Q: What is the target?

A: A lysozyme inhibitor LprI family protein from Psychrobacter.

Q: The binder is a nanobody, and both chains are numbered sequentially.

Target: MNNKKWLIGIGVTLGIMMNNVSAQNSEYCDREKYDTASLKQCGMKDLKMEKEKLDQVYKKLMSTLDSENKKLLKISQLAWVDFSKKDCVFQTDWETGTMGPLMSISCETGVTEDRRKSLEDRLTFELEYN

Starting binder: EVQLVESGGGLVQPGGSLRLSCAASGRTSSILIMGWFRQAPGQEREFVALILWFGGYTDYSDSAKGRFTISRDNAKNTVYLQMNSLKPEDTGVYFCAARTIGSREFSYWGQGTQVTVSS

Here is the predicted structure of the unmutated complex.
Amino acid sequence: MNNKKWLIGIGVTLGIMMNNVSAQNSEYCDREKYDTASLKQCGMKDLKMEKEKLDQVYKKLMSTLDSENKKLLKISQLAWVDFSKKDCVFQTDWETGTMGPLMSISCETGVTEDRRKSLEDRLTFELEYN
Amino acid sequence: EVQLVESGGGLVQPGGSLRLSCAASGRTSSILIMGWFRQAPGQEREFVALILWFGGYTDYSDSAKGRFTISRDNAKNTVYLQMNSLKPEDTGVYFCAARTIGSREFSYWGQGTQVTVSS
Repeated sequence: MNNKKWLIGIGVTLGIMMNNVSAQNSEYCDREKYDTASLKQCGMKDLKMEKEKLDQVYKKLMSTLDSENKKLLKISQLAWVDFSKKDCVFQTDWETGTMGPLMSISCETGVTEDRRKSLEDRLTFELEYN
Repeated sequence: EVQLVESGGGLVQPGGSLRLSCAASGRTSSILIMGWFRQAPGQEREFVALILWFGGYTDYSDSAKGRFTISRDNAKNTVYLQMNSLKPEDTGVYFCAARTIGSREFSYWGQGTQVTVSS
């Protein structure tokens, strides 16, 4: 499947948040359908949207920082990407069947939202004290 | 860590409708599943509906299917239960509950809201 340059990680300009589609558009999400594939597509769409929001905040924050702090933020973000993916696998590893993948995607979406809010807090600080 | 507050209960005639709300606050990013449960006097608490916080998966008890709809507004951190075609046997205290990342059980509960369907 060549379906996506959108891996479960952040697929935007960060370059390290990664991670193949078809005659079907992977952005399609019919919330009226309850088969496993449709539910997974809706979960992946929600995750993709939250990752895009995080990337926008990351880019804005990067633009406010001096060179030393840009390096520190990049290192921090690399570590966060690796940690968040692995931790969500661990935190949902007891869930089997069709719920397992859906729970893991929901976990990643929630922790991505949390990271975005954390970076937004730092961005607010930088904009007030620049 | 997660606080839940229900609202929207009340007295309604058979065949009527109510919409319950559950506002979540605190560490809402840790929420994985939200659910509605109910308890009639002298009865055990029973499952009504659940929703996966992201992705929109829902499930219902047999008694709720076709009459009740669970939905969410993530911008407001709020879950709704639309209850239609209400029956006297739907009477009880309705509780909102949250299951968080890493837990197998619903660990956070609201105080409940009374729904009374009088014949």

Where is the site?

A: On a largely helical face, with hydrophobic L39, M99, L102 and M103 near acidic D46, E113 and D114. All structures and outcomes here are computed, with no lab measurement.

Q: The first trial makes S29Y and L32D in CDR1 and Y57R in CDR2. S29 hydrogen-bonds to target D114, L32 contacts M103, S106 and C107, and Y57 contacts L39, M99 and L102. Gain or loss?

A: A predicted loss, with no reliable pose. Two charges facing largely hydrophobic surfaces may be responsible.

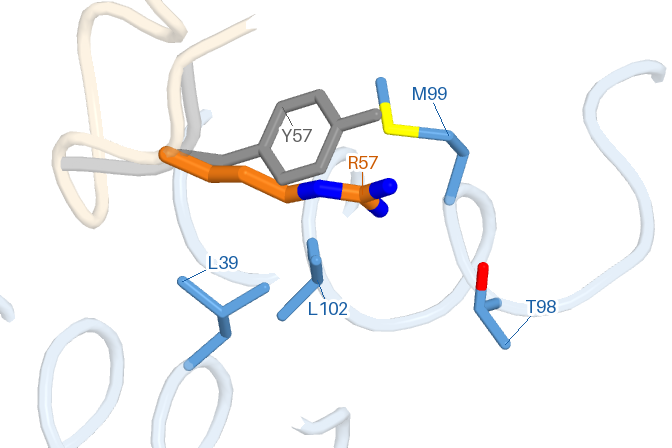
Y57R on the earlier pose near L39, M99 and L102, with the old side chain gray, the new orange and target residues blue. These views use one predicted model apiece and draw its polar contacts as dashes; the description keeps to bonds found in a majority of the models.

Q: Next come L32W, at the M103 contact, and R104K in CDR3, where arginine lies against target W94. Does the binder attach better?

A: No, less well in the prediction, and its placement is uncertain. Tryptophan may be too bulky, or lysine may cover W94 poorly.

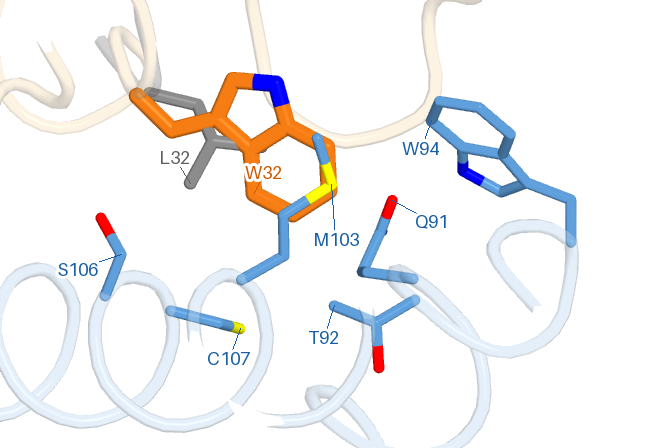
L32W near target M103, S106 and C107.

Q: Take L32F, F54Y and I101V. In CDR2, F54 contacts target S106, T109 and G110; in CDR3, I101 contacts Q91 and C107. Would these hurt the grip?

A: No, they are expected to improve it, giving a new best design so far. The pose shifts: F32 meets M99, L102, M103 and S106, V101 meets S106 and C107, and Y54 hydrogen-bonds to E113. Broader packing and the new hydroxyl plausibly help, though neither is isolated.

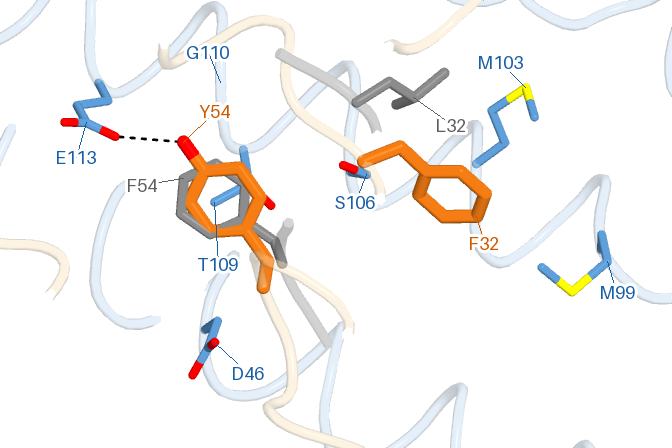
F54Y and L32F near target M99, M103, S106 and E113.

Q: Now F32L, D59M and R99I. F32 covers the methionine patch, D59 in CDR2 has no stable contact, and R99 in CDR3 grazes target W94 and M103. Keep or toss?

A: Toss; predicted binding is far worse, with no dependable pose. Leucine served at the start, so the other replacements may share the blame.

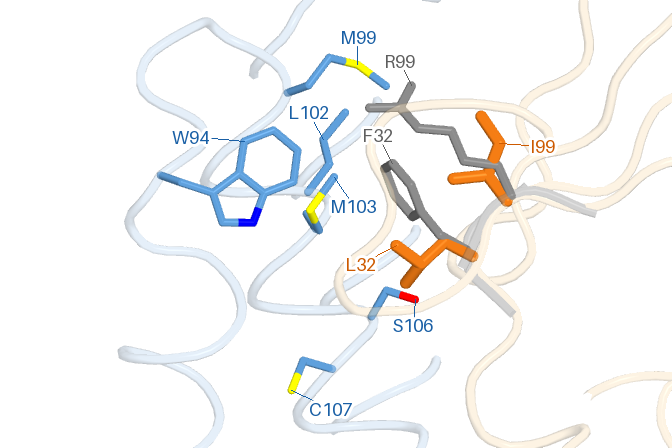
F32L and R99I on the earlier pose near target W94, M99 and M103.

Q: Y54 bonds to target E113, neighboring G56 brushes R31, and S103 in CDR3 brushes W94 and M103. Briefly: Y54W, G56L, S103G and binding?

A: Greatly impaired, the prediction says. No pose is trustworthy, but tryptophan lacks the hydroxyl that reached E113, and both CDR2 replacements add bulk.

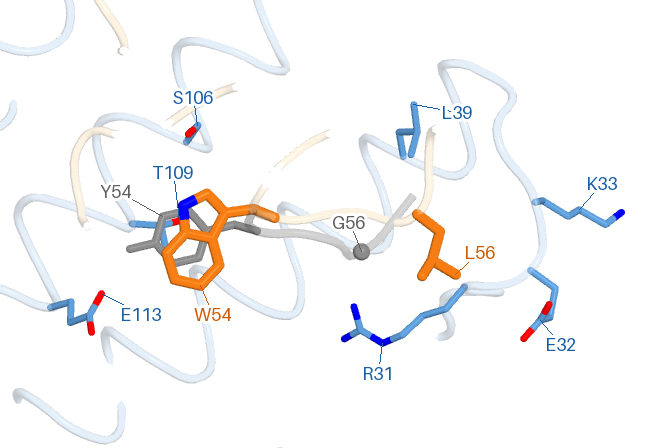
Y54W and G56L near target R31, L39, T109 and E113.

Q: In CDR2, G55's backbone hydrogen-bonds to target R31 and D46. Is binding worse or better with G55P alone?

A: Worse, as modelled. Proline keeps the R31 bond and meets L39, C42 and G43, but has no amide hydrogen to offer D46. Its rigidity may also explain the shifted pose, which pulls Y54 off G110.

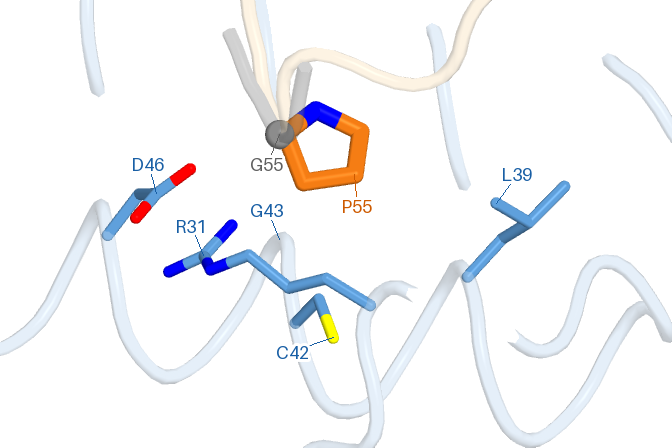
G55P near target R31, L39 and D46, with the old binder laid onto the new pose.

Q: G102 in CDR3 only skims target Q91 and W94. Is G102Y a gain or a loss?

A: A predicted gain, and it is carried forward. Tyrosine rests against Q91, probably filling space that glycine leaves empty, and Y57 picks up target E32.

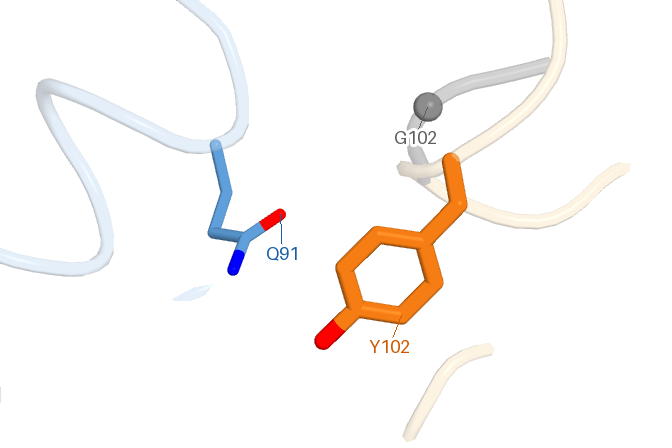
G102Y beside target Q91, with the old binder laid onto the new pose.

Q: Neither D59 nor CDR3's E105 holds a lasting contact. Does the binder attach better after D59L and E105R?

A: No, it is predicted to attach less well. Neither new side chain engages the target, so contacts leave this unexplained.

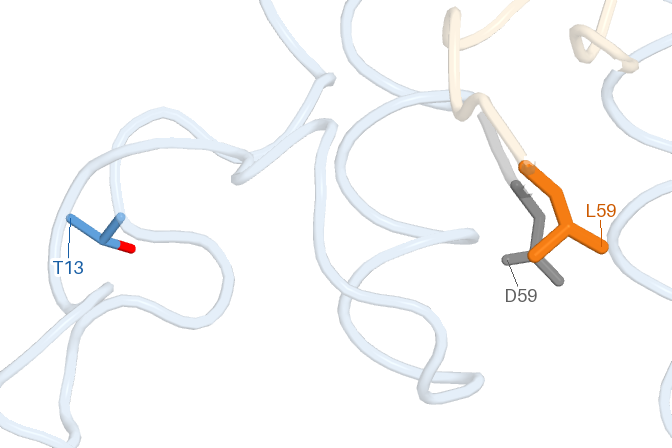
D59L with target T13.

Q: Y54 lies along target S106, T109 and G110, and R104 against W94. Would Y54N with R104P hurt the grip?

A: Yes, predicted binding weakens sharply. P104 still meets W94, but N54 only grazes D46 and S106, and G55 loses both backbone bonds as the pose moves. Asparagine seems too short to replace the ring and reach E113.

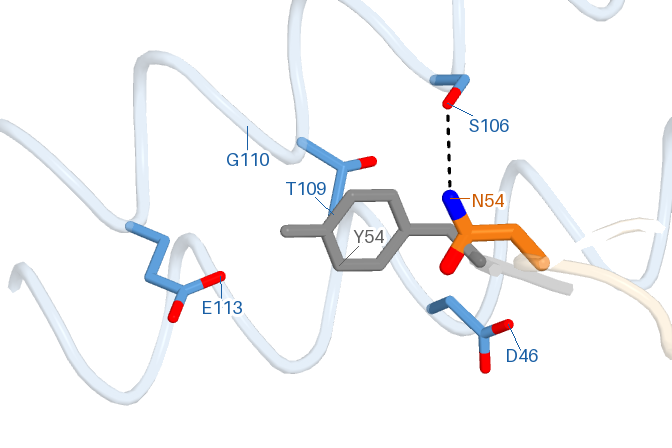
Y54N near target D46, S106, T109 and E113.

Q: Consider G55P, V101I and S103D. G55 bonds to target R31 and D46, while V101 and S103 lightly touch the surface around W94 and M103. Keep or toss?

A: Toss; computed binding is much worse. I101 gains a backbone bond to W94, but the D46 bond goes and Y54 again leaves G110. Proline, already unfavorable alone, probably contributes.

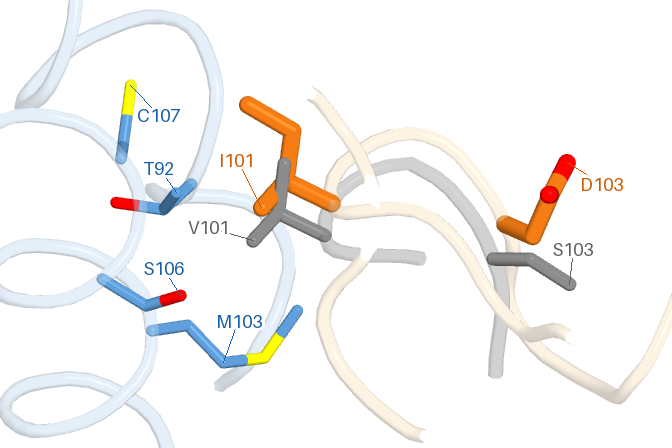
V101I and S103D near target T92, M103 and C107.

Q: Y57 contacts target E32, K33, Y34 and L39, Y102 contacts Q91, and R104 contacts W94. What do Y57E, Y102H and R104N do to binding?

A: They impair it severely in the prediction, leaving no credible pose. All three shrink a contacting side chain, and glutamate might be repelled by E32.

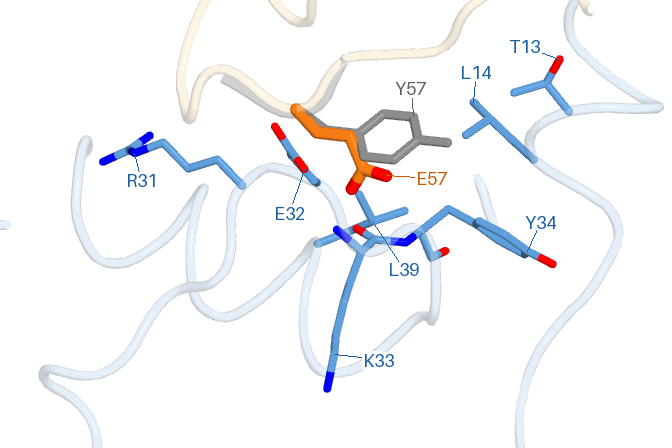
Y57E on the earlier pose near target E32, K33, Y34 and L39.

Q: M34 in CDR1 has no steady contact, and L52 in CDR2 just reaches target L39. Worse or better with M34V and L52F?

A: Better, by prediction, so both stay. F52 sits against L39, suggesting that the ring closes a hydrophobic gap. V34 makes no stable contact, though it could act indirectly.

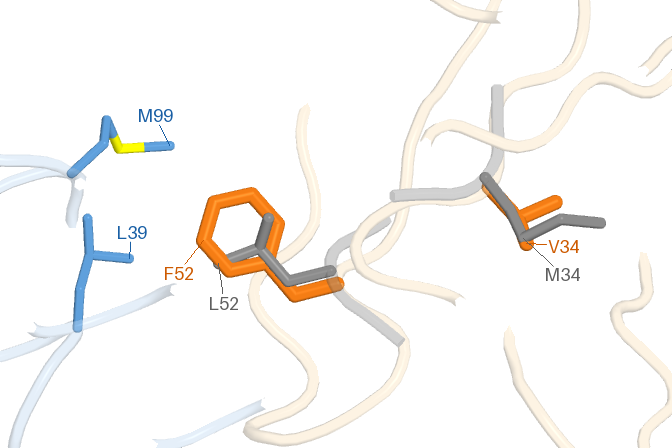
L52F and M34V with target L39 and M99.

Q: F32 covers target M99, L102 and M103, and Y54 bonds to E113. Are F32M and Y54P a gain or a loss?

A: A large predicted loss, without a convincing pose. Removing both aromatic rings likely strips away central packing.

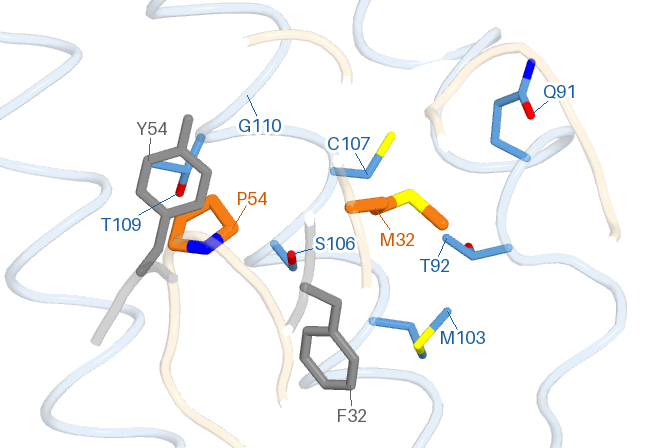
F32M and Y54P near target M103, S106 and T109.

Q: F32Y and Y54F alter those same contacts, alongside T58D in CDR2, where threonine shares a backbone bond with target R31. Does the binder attach better?

A: No, far less well as computed, and its position is unresolved. A hydroxyl may be unwelcome among the methionines and missed at E113, though aspartate could also matter.

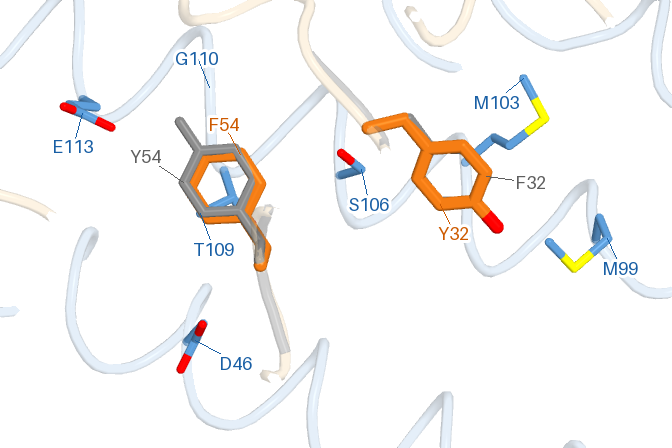
Y54F and F32Y on the earlier pose near target M99, M103 and E113.

Q: Take G55L, G56P and Y102G. G55 bonds to target R31 and D46, G56 brushes both, and Y102 contacts Q91. Would these hurt the grip?

A: No, predicted binding improves, and all three are kept. In a shifted pose, L55 meets L102, P56 meets R31, L39 and C42, and T58 hydrogen-bonds to Y34. This apparently outweighs losing G55's bonds and the packing on Q91.

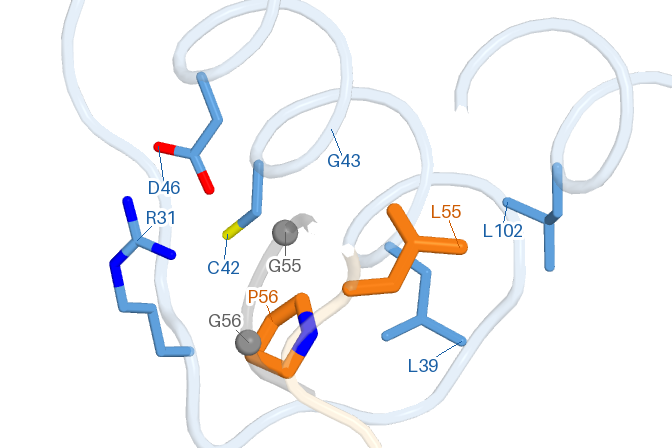
G55L and G56P near target R31, L39, C42 and L102.

Q: Which design is best overall?

A: That one, with a confidently modelled interface and predicted binding far better than the start. It carries L32F, M34V, L52F, F54Y, G55L, G56P and I101V.

Final binder: EVQLVESGGGLVQPGGSLRLSCAASGRTSSIFIVGWFRQAPGQEREFVALIFWYLPYTDYSDSAKGRFTISRDNAKNTVYLQMNSLKPEDTGVYFCAARTVGSREFSYWGQGTQVTVSS

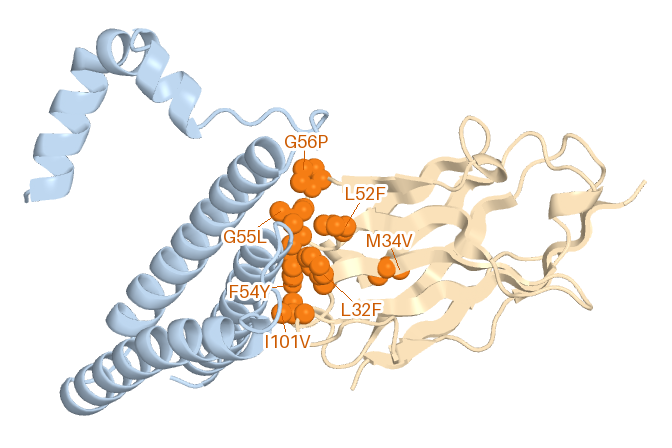
The final complex, target pale blue and binder pale orange, with changed side chains as orange spheres.

Q: What does this target want from a binder?

A: The predictions favor hydrophobic packing edged with hydrogen bonds. Binder F32 and F52 cover the target's methionine patch, while Y54 lies along the helix and bonds to E113. L55, P56 and Y57 cover L102, C42 and L39. Small polar S29 and T58 bond to D114 and Y34, V101 meets C107, and long R104 rests on W94.

They disfavor proline at binder position 55 and, less certainly because those replacements came in groups, charges at 32 or 57 and giving up F32 or Y54.